The target is a bacterial DUF1801 domain-containing protein.

Target sequence: MTETRYGTFAELLADTNLEMRPVATALRELILDVHPEAVEVVRLGDRAATFGVGPKKMSEAHSYVLPYDNWVNLGFFWGANLDDPDSRLEGTGANMRHVKVRTLDEVADPTLRALIQEALAERQAAAGPTNGA

Starting binder sequence: SWSKYITVTREEEEGYTFYHIYLKDGDDAAYMILDEEEKTLDIEYGDAISEELVEKIDKFRKENPDATVDELLEFIDENR

Computed backbone of the complex, before any changes:
Amino acid sequence: MTETRYGTFAELLADTNLEMRPVATALRELILDVHPEAVEVVRLGDRAATFGVGPKKMSEAHSYVLPYDNWVNLGFFWGANLDDPDSRLEGTGANMRHVKVRTLDEVADPTLRALIQEALAERQAAAGPTNGA
Amino acid sequence: SWSKYITVTREEEEGYTFYHIYLKDGDDAAYMILDEEEKTLDIEYGDAISEELVEKIDKFRKENPDATVDELLEFIDENR
């Protein structure tokens, strides 16, 4: 049995393969550039950072950064709801999708920024006040 | 702990259960989300899990649509 352990992005990087640390950092910076007010939550038990309109995963997080040894997943809990005209998203489940990002040059691909923007808009609409009126 | 060959973390939030599956060396194998209400399971495979095991998992799920996540985790551990 294990329990959720919260932490910092620096602690997440300390557990991350050295070659993937710059990629994970660049993805975090891209997300924060799109959404400067993002609530970042690092869960060391998941080895991931989530970014959202609030601290909760499914209801409030639009993106996550999950480093593996040979890529970093830029993920979207509600990725099935996003426009994906360039077919960048992977995943076959009901909701969750991701992009495997292997290099810093790939982080600069404008399609990644576009996906993060779509994800933010999707979660803002879903998590906003009931009617805005 | 569950097993001889895998370690699983588990977190519950908002009616979802989140699983992170690690191999014995601590390598990430998969991240899963169970919707407790709808009973749907999303799986993201990492780079430490073999294509052969991924195919076995996908086949198991197709052949056993009523299997629980615990049964799936046991299958993964046994076929690792």
């Amino acid at each position: 049995m294990t329990e959720t352990r919260y932490g910092t992005f620096a602690e997440l990087l300390a557990d991350t393969n050295l070659e993937m640390r710059p990629v994970a950092t660049a993805l975090r910076e891209l997300i924060l550039d799109v959404h400067p007010e993002a609530v970042e939550v690092v869960r060391l038990g998941d080895r991931a950072a989530t970014f959202g309109v609030g601290p909760k995963k499914m209801s409030e997080a639009h993106s996550y950064v999950l480093p593996y040894d040979n890529w970093v997943n830029l993920g979207f809990f509600w990725g099935a709801n996003l426009d994906d005209p360039d077919s960048r998203l992977e995943g076959t489940g009901a909701n969750m999708r991701h992009v495997k990002v292997r290099t810093l040059d790939e982080v600069a691909d404008p399609t990644l920024r576009a996906l993060i923007q779509e994800a933010l808009a999707e979660r803002q609409a879903a998590a906003g006040p009931t009617n805005g009126a | 702990s569950w097993s001889k060959y895998i370690t699983v973390t588990r977190e519950e939030e908002e009616g979802y259960t989140f699983y992170h599956i690690y191999l014995k060396d601590g390598d990430d194998a998969a991240y899963m989300i169970l919707d407790e209400e709808e009973k749907t399971l999303d799986i993201e495979y990492g780079d430490a899990i073999s294509e052969e095991l991924v195919e076995k998992i996908d086949k198991f799920r197709k052949e056993n649509p009523d299997a629980t996540v615990d049964e799936l985790l046991e299958f993964i551990d046994e076929n690792r």

All structures and outcomes described here are computed predictions, unverified by experiment.

Problem: What is the predicted binding consequence of p.Gly46Ile in the starting binder?

Solution: Decline. The binder's loop glycine only grazes target Tyr68 and Trp71. Isoleucine rests against Tyr68, but binder Glu11 loses its salt bridge to target Arg43, which may contribute. The starting design remains the running best.

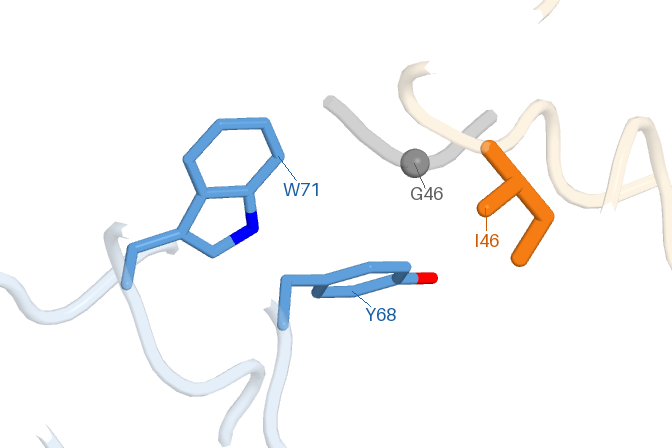
Close-up of p.Gly46Ile with target Tyr68 and Trp71; the old side chain is gray, the new one orange and target residues blue. Throughout, dashed lines are the polar contacts of just the one model drawn; the description keeps to bonds found in a majority of the models.

Problem: With p.Glu11Asp, would the binder hold the target more firmly?

Solution: No, about as firmly, by prediction. On the binder's first strand, the shorter acid keeps a hydrogen bond to target Thr4 and loses salt bridges to Arg43 and Lys57, perhaps offset by escaping Asp46's negative charge. The mutation is not kept.

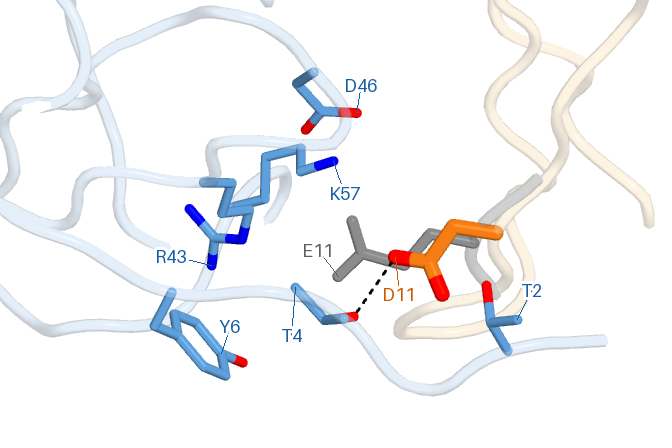
The site of p.Glu11Asp, with target Thr4, Arg43, Asp46 and Lys57.

Problem: Does p.His20Ser improve complementarity at the interface?

Solution: Yes, predicted binding improves. On the binder's second strand, histidine lies against target Asp46 and Leu66 and bonds to the Asp46 backbone. Serine simply hydrogen-bonds to Asp46, suggesting that a small hydroxyl fits better beside this acid. This mutant becomes the running best.

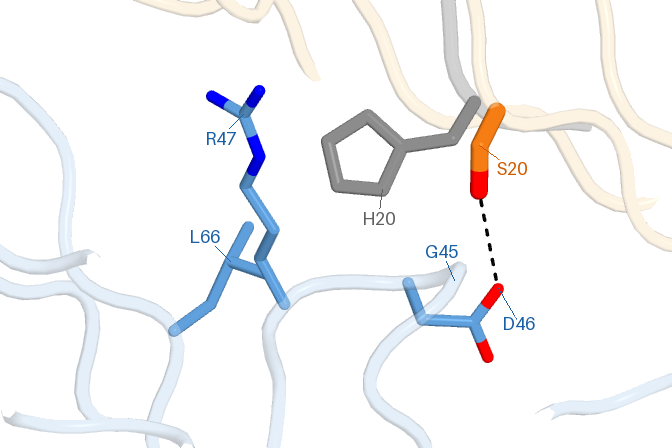
The site of p.His20Ser, with target Gly45, Asp46, Arg47 and Leu66.

Problem: Would p.Ser20His together with p.Tyr45Ile be worth keeping?

Solution: No, modelled binding declines. The restored histidine touches target Asp46 without serine's hydrogen bond, while binder position 45, on the fourth strand, only skims the target with either side chain. The earlier result points toward histidine as a cause, but isoleucine's share is unknown. Both are dropped.

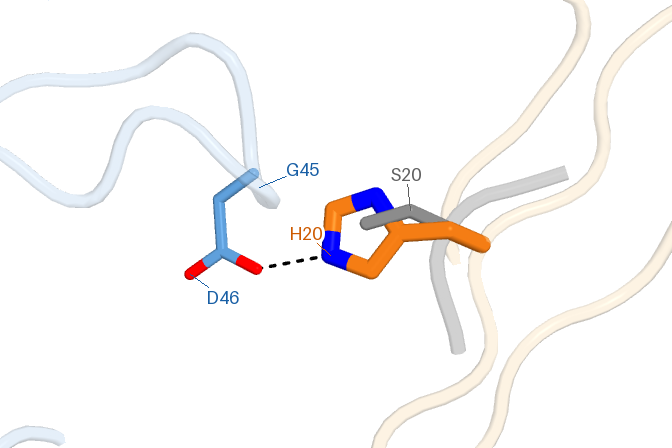
Mutation p.Ser20His beside target Gly45 and Asp46.

Problem: Is a mutant with p.Gly26Ala and p.Glu44Ala a stronger or weaker candidate?

Solution: Much weaker, the prediction suggests. Binder loop position 26 loses its backbone hydrogen bond to target Arg47. On the fourth strand, alanine cannot replace glutamate's hydrogen bonds to target Tyr64, Tyr68 and Asn73, and the binder shifts position. Either mutation could be responsible, and neither is kept.

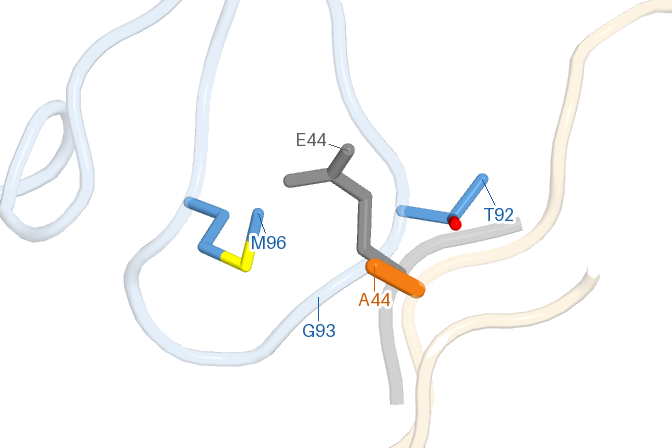
Mutation p.Glu44Ala near target Thr92, Gly93 and Met96, with the previous binder superimposed on the new pose.

Problem: Say whether p.Asp28Gln raises predicted binding.

Solution: It does. This binder loop residue trades a salt bridge with target Arg47 for a hydrogen bond to the Asp46 backbone, while staying against Tyr68. Glutamine is longer and can donate hydrogen bonds, which may explain the gain. It joins Ser20 in the running best.

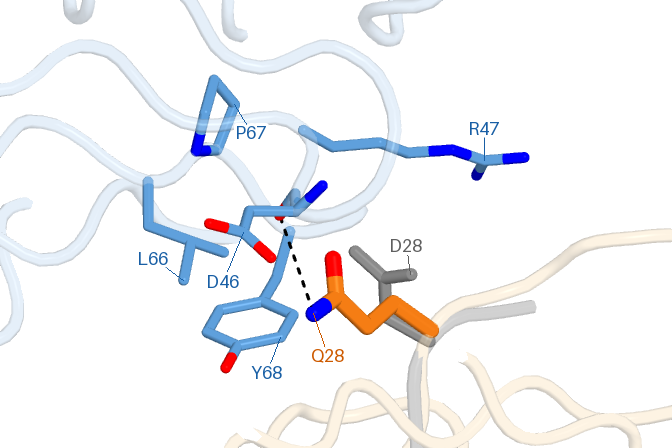
Mutation p.Asp28Gln among target Asp46, Arg47 and Tyr68.

Problem: What verdict describes the computed effect of p.Asp27Ser with p.Arg80Leu on binding?

Solution: Improvement. The binder's loop aspartate sits near target Asp69, another negative charge, whereas serine hydrogen-bonds to it. Binder position 80 makes no lasting target contact before or after. Relief of repulsion is a plausible cause, though the mutations are not tested separately. Both are carried forward.

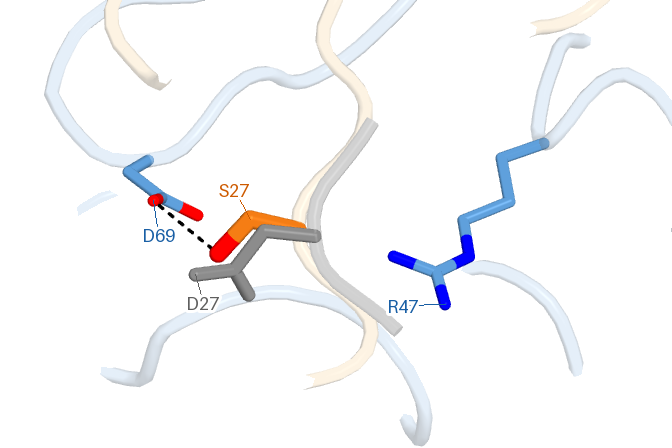
The site of p.Asp27Ser, with target Arg47 and Asp69.

Problem: Would p.Asp42Trp give the binder a firmer hold?

Solution: No, the predicted hold is far weaker. Aspartate, on the binder's fourth strand, hydrogen-bonds to the backbone of target Ala94, Asn95 and Met96. With tryptophan, the binder cannot be placed reliably; the bulky ring probably cannot fit this loop as a carboxylate does. Aspartate stays.

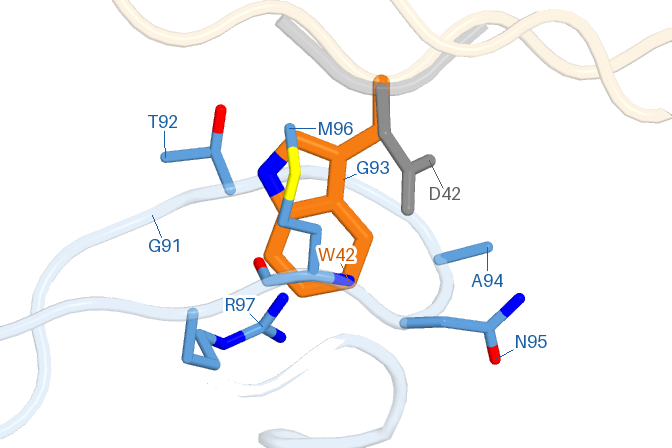
Mutation p.Asp42Trp, overlaid on the earlier pose, beside target Gly93, Ala94, Asn95 and Met96.

Problem: Do p.Thr9Val and p.Ile21Val together improve the fit to the target?

Solution: No, predicted binding is essentially unchanged. On the binder's first strand, Val9 rests against target Gly45 in place of threonine's hydrogen bond to that backbone. Binder position 21 has no persistent target contact either way. Neither mutation is retained.

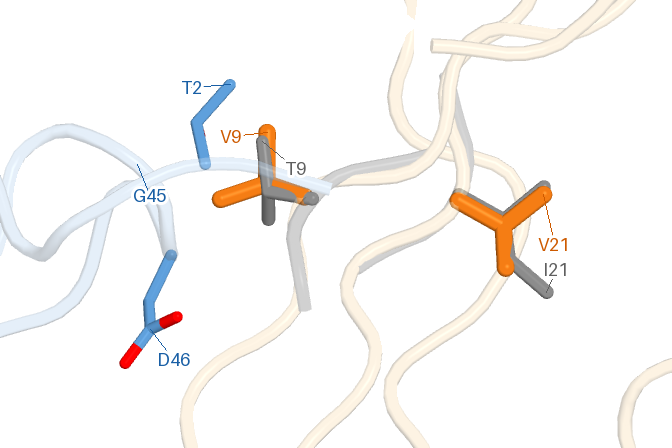
Mutations p.Thr9Val and p.Ile21Val, with target Thr2, Gly45 and Asp46.

Problem: If p.Arg10Ile and p.Glu44Met were adopted, would they be worth keeping?

Solution: No, expected binding falls sharply. Binder position 10 exchanges a backbone hydrogen bond to target Thr2 for contact with Met1. Methionine at binder position 44 touches target Tyr64 and Leu66 but makes none of glutamate's hydrogen bonds. That loss may matter, though the pairing prevents a firm assignment. Both are discarded.

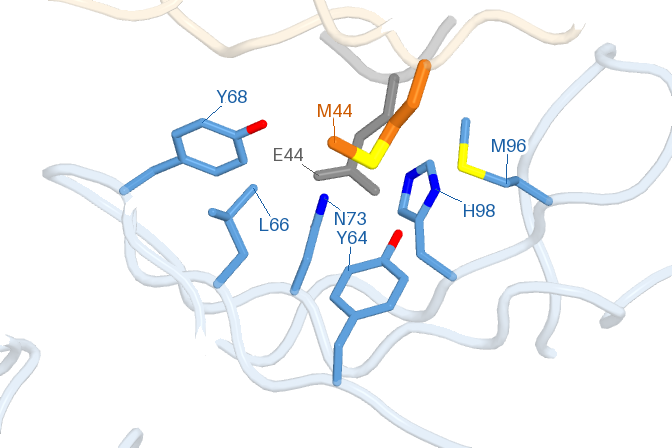
Mutation p.Glu44Met among target Tyr64, Leu66, Tyr68 and Asn73.

Problem: Would p.Glu14Met with p.Asp47Leu make a stronger or weaker binder?

Solution: Far weaker, as modelled. Both replace acids in binder loops: Glu14 hydrogen-bonds to target Met58 and Ser59, and binder Asp47 to target Asp69 and Asn70. Hydrophobic side chains presumably cannot do the same, but the mutant has no dependable placement from which to judge. The running best stands.

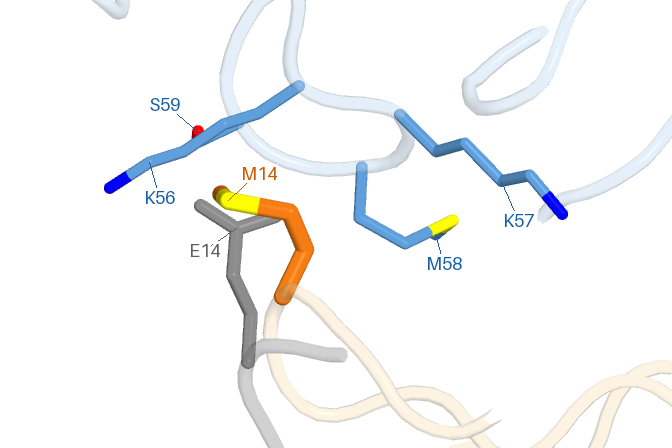
Mutation p.Glu14Met, overlaid on the earlier pose, with target Lys56, Lys57, Met58 and Ser59.

Problem: Say whether p.Glu44Tyr raises binding.

Solution: It doesn't; it lowers predicted binding greatly. Tyrosine gives up glutamate's hydrogen bonds to target Tyr64, Tyr68 and Asn73, instead lying against Gly93 and Met96 and bonding to the Met96 backbone. The rigid ring seems poorly shaped for the polar site glutamate occupies, and is not kept.

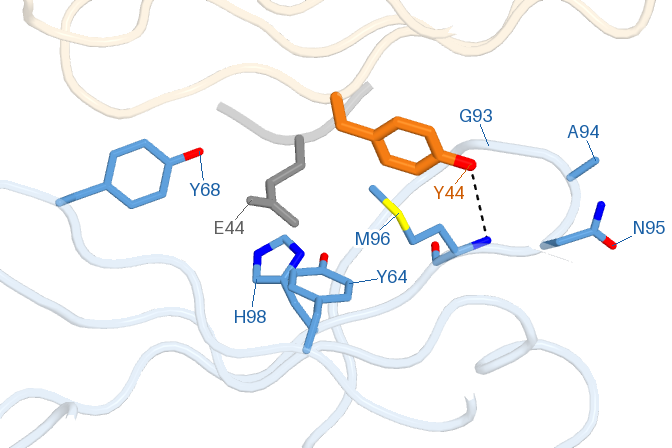
Mutation p.Glu44Tyr with target Tyr64, Tyr68, Gly93 and Met96.

Problem: Describe the predicted binding consequence of p.Tyr16Phe.

Solution: Negligible. Either ring on the binder's second strand lies against target Met58, and phenylalanine also reaches Trp78. The hydroxyl appears dispensable, but tyrosine stays in the running best.

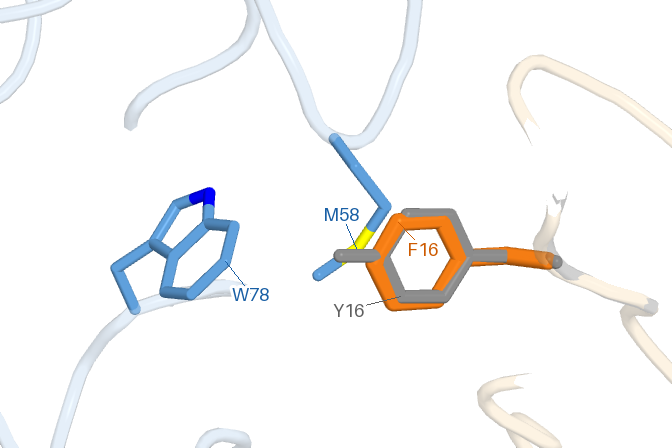
Mutation p.Tyr16Phe beside target Met58 and Trp78.

Problem: With p.Asp47Leu alone, would the binder hold on more firmly?

Solution: No, far less firmly, by prediction. Leucine still touches target Asp69, Asn70 and Trp71, but loses aspartate's hydrogen bonds to the Asp69 and Asn70 backbone and the Asn70 side chain. Those bonds apparently outweigh any repulsion between the two acids. Aspartate is retained.

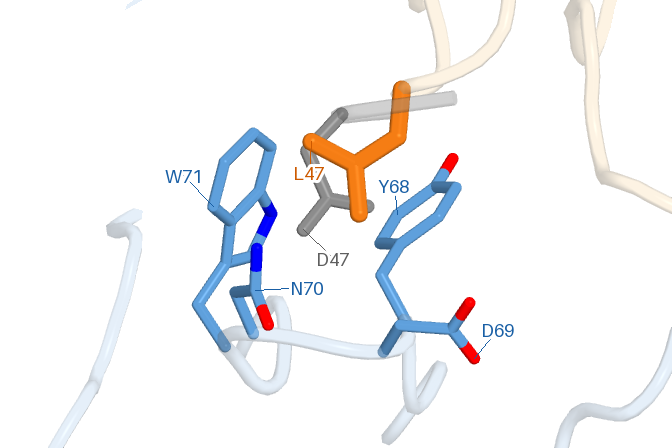
The site of p.Asp47Leu, with target Tyr68, Asp69, Asn70 and Trp71.

Problem: Does p.Glu44Arg improve complementarity with the target?

Solution: No, computed binding is about the same. Despite the reversed charge, arginine keeps the hydrogen bond to target Tyr64, losing those to Tyr68 and Asn73 while touching Met96. Alanine, methionine and tyrosine all lack the Tyr64 bond, so it may matter more than charge. The running best keeps glutamate.

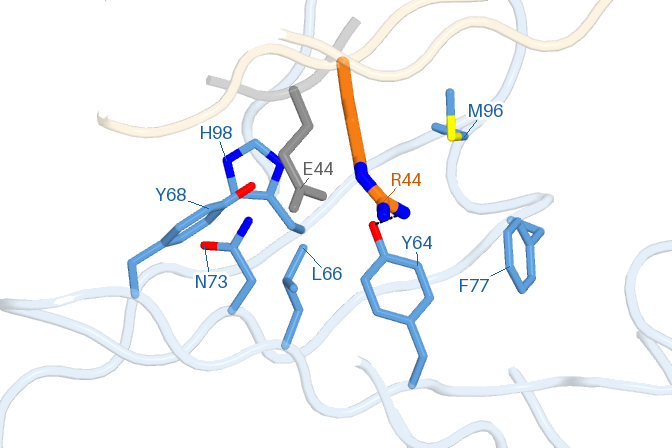
Mutation p.Glu44Arg among target Tyr64, Tyr68, Asn73 and Met96.

Problem: Would p.Glu11Gln with p.Asp42Ser be worth keeping for binding purposes?

Solution: No, predicted binding drops steeply. Binder Gln11 hydrogen-bonds to target Lys57 in place of a salt bridge. Binder Ser42 touches target Met96 but loses the backbone hydrogen bonds to Ala94, Asn95 and Met96. Since position 11 tolerates losing its salt bridges in an earlier mutant, serine is the likelier cause, though it is not tested alone. Neither is adopted.

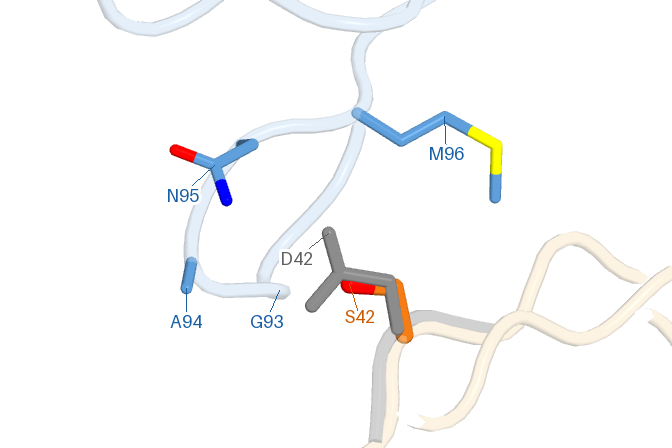
Mutation p.Asp42Ser beside target Gly93, Ala94, Asn95 and Met96.

Problem: Is the p.Asp42Glu mutant a stronger or weaker candidate?

Solution: Neither; it seems equivalent in the prediction. Glutamate preserves the hydrogen bonds to the backbone of target Ala94, Asn95 and Met96, suggesting that the carboxylate matters more than the exact side-chain length. The running best is unchanged.

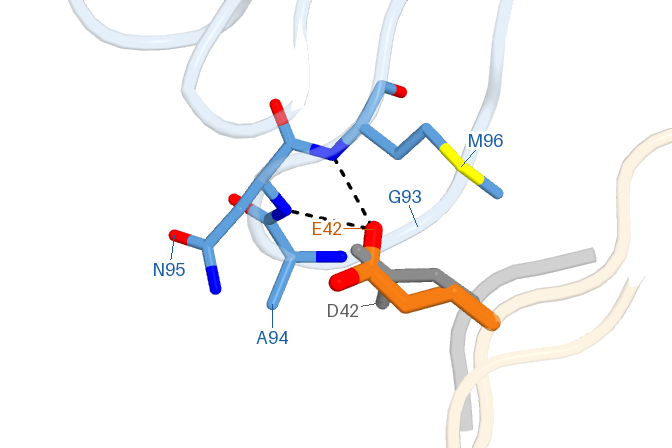
The site of p.Asp42Glu, with target Gly93, Ala94, Asn95 and Met96.

The best design overall carries p.His20Ser, p.Asp27Ser, p.Asp28Gln and p.Arg80Leu, and is predicted to bind far better than the start, through a confidently modelled interface.

Final binder sequence: SWSKYITVTREEEEGYTFYSIYLKDGSQAAYMILDEEEKTLDIEYGDAISEELVEKIDKFRKENPDATVDELLEFIDENL

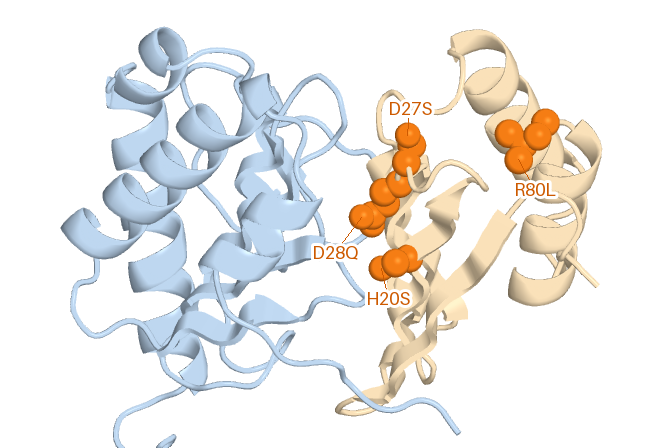
The whole final complex, with the target pale blue, the binder pale orange and side chains that differ from the start as orange spheres.

The predictions favor a binder that offers carboxylates to the target's loop backbones: aspartate or glutamate at position 42 for target Ala94 to Met96, and aspartate at 47 for target Asp69 and Asn70. Binder position 44 appears to need a flexible polar side chain, glutamate or arginine, that hydrogen-bonds to target Tyr64.

Near the target's acidic Asp46 and Asp69, they favor neutral hydrogen-bonding residues: serine at binder position 20, glutamine at 28 and probably serine at 27. Either tyrosine or phenylalanine serves at 16. Binder Phe18, Tyr31 and Ile33 together cover target Met58, Phe77 and Met96, though no mutant tests them.

The predictions argue against histidine at binder position 20, bulky rings at 42 or 44, isoleucine at 46 and leucine at 47. Binder Glu14 and Gly26 are prudently left alone, although they change only in paired mutants.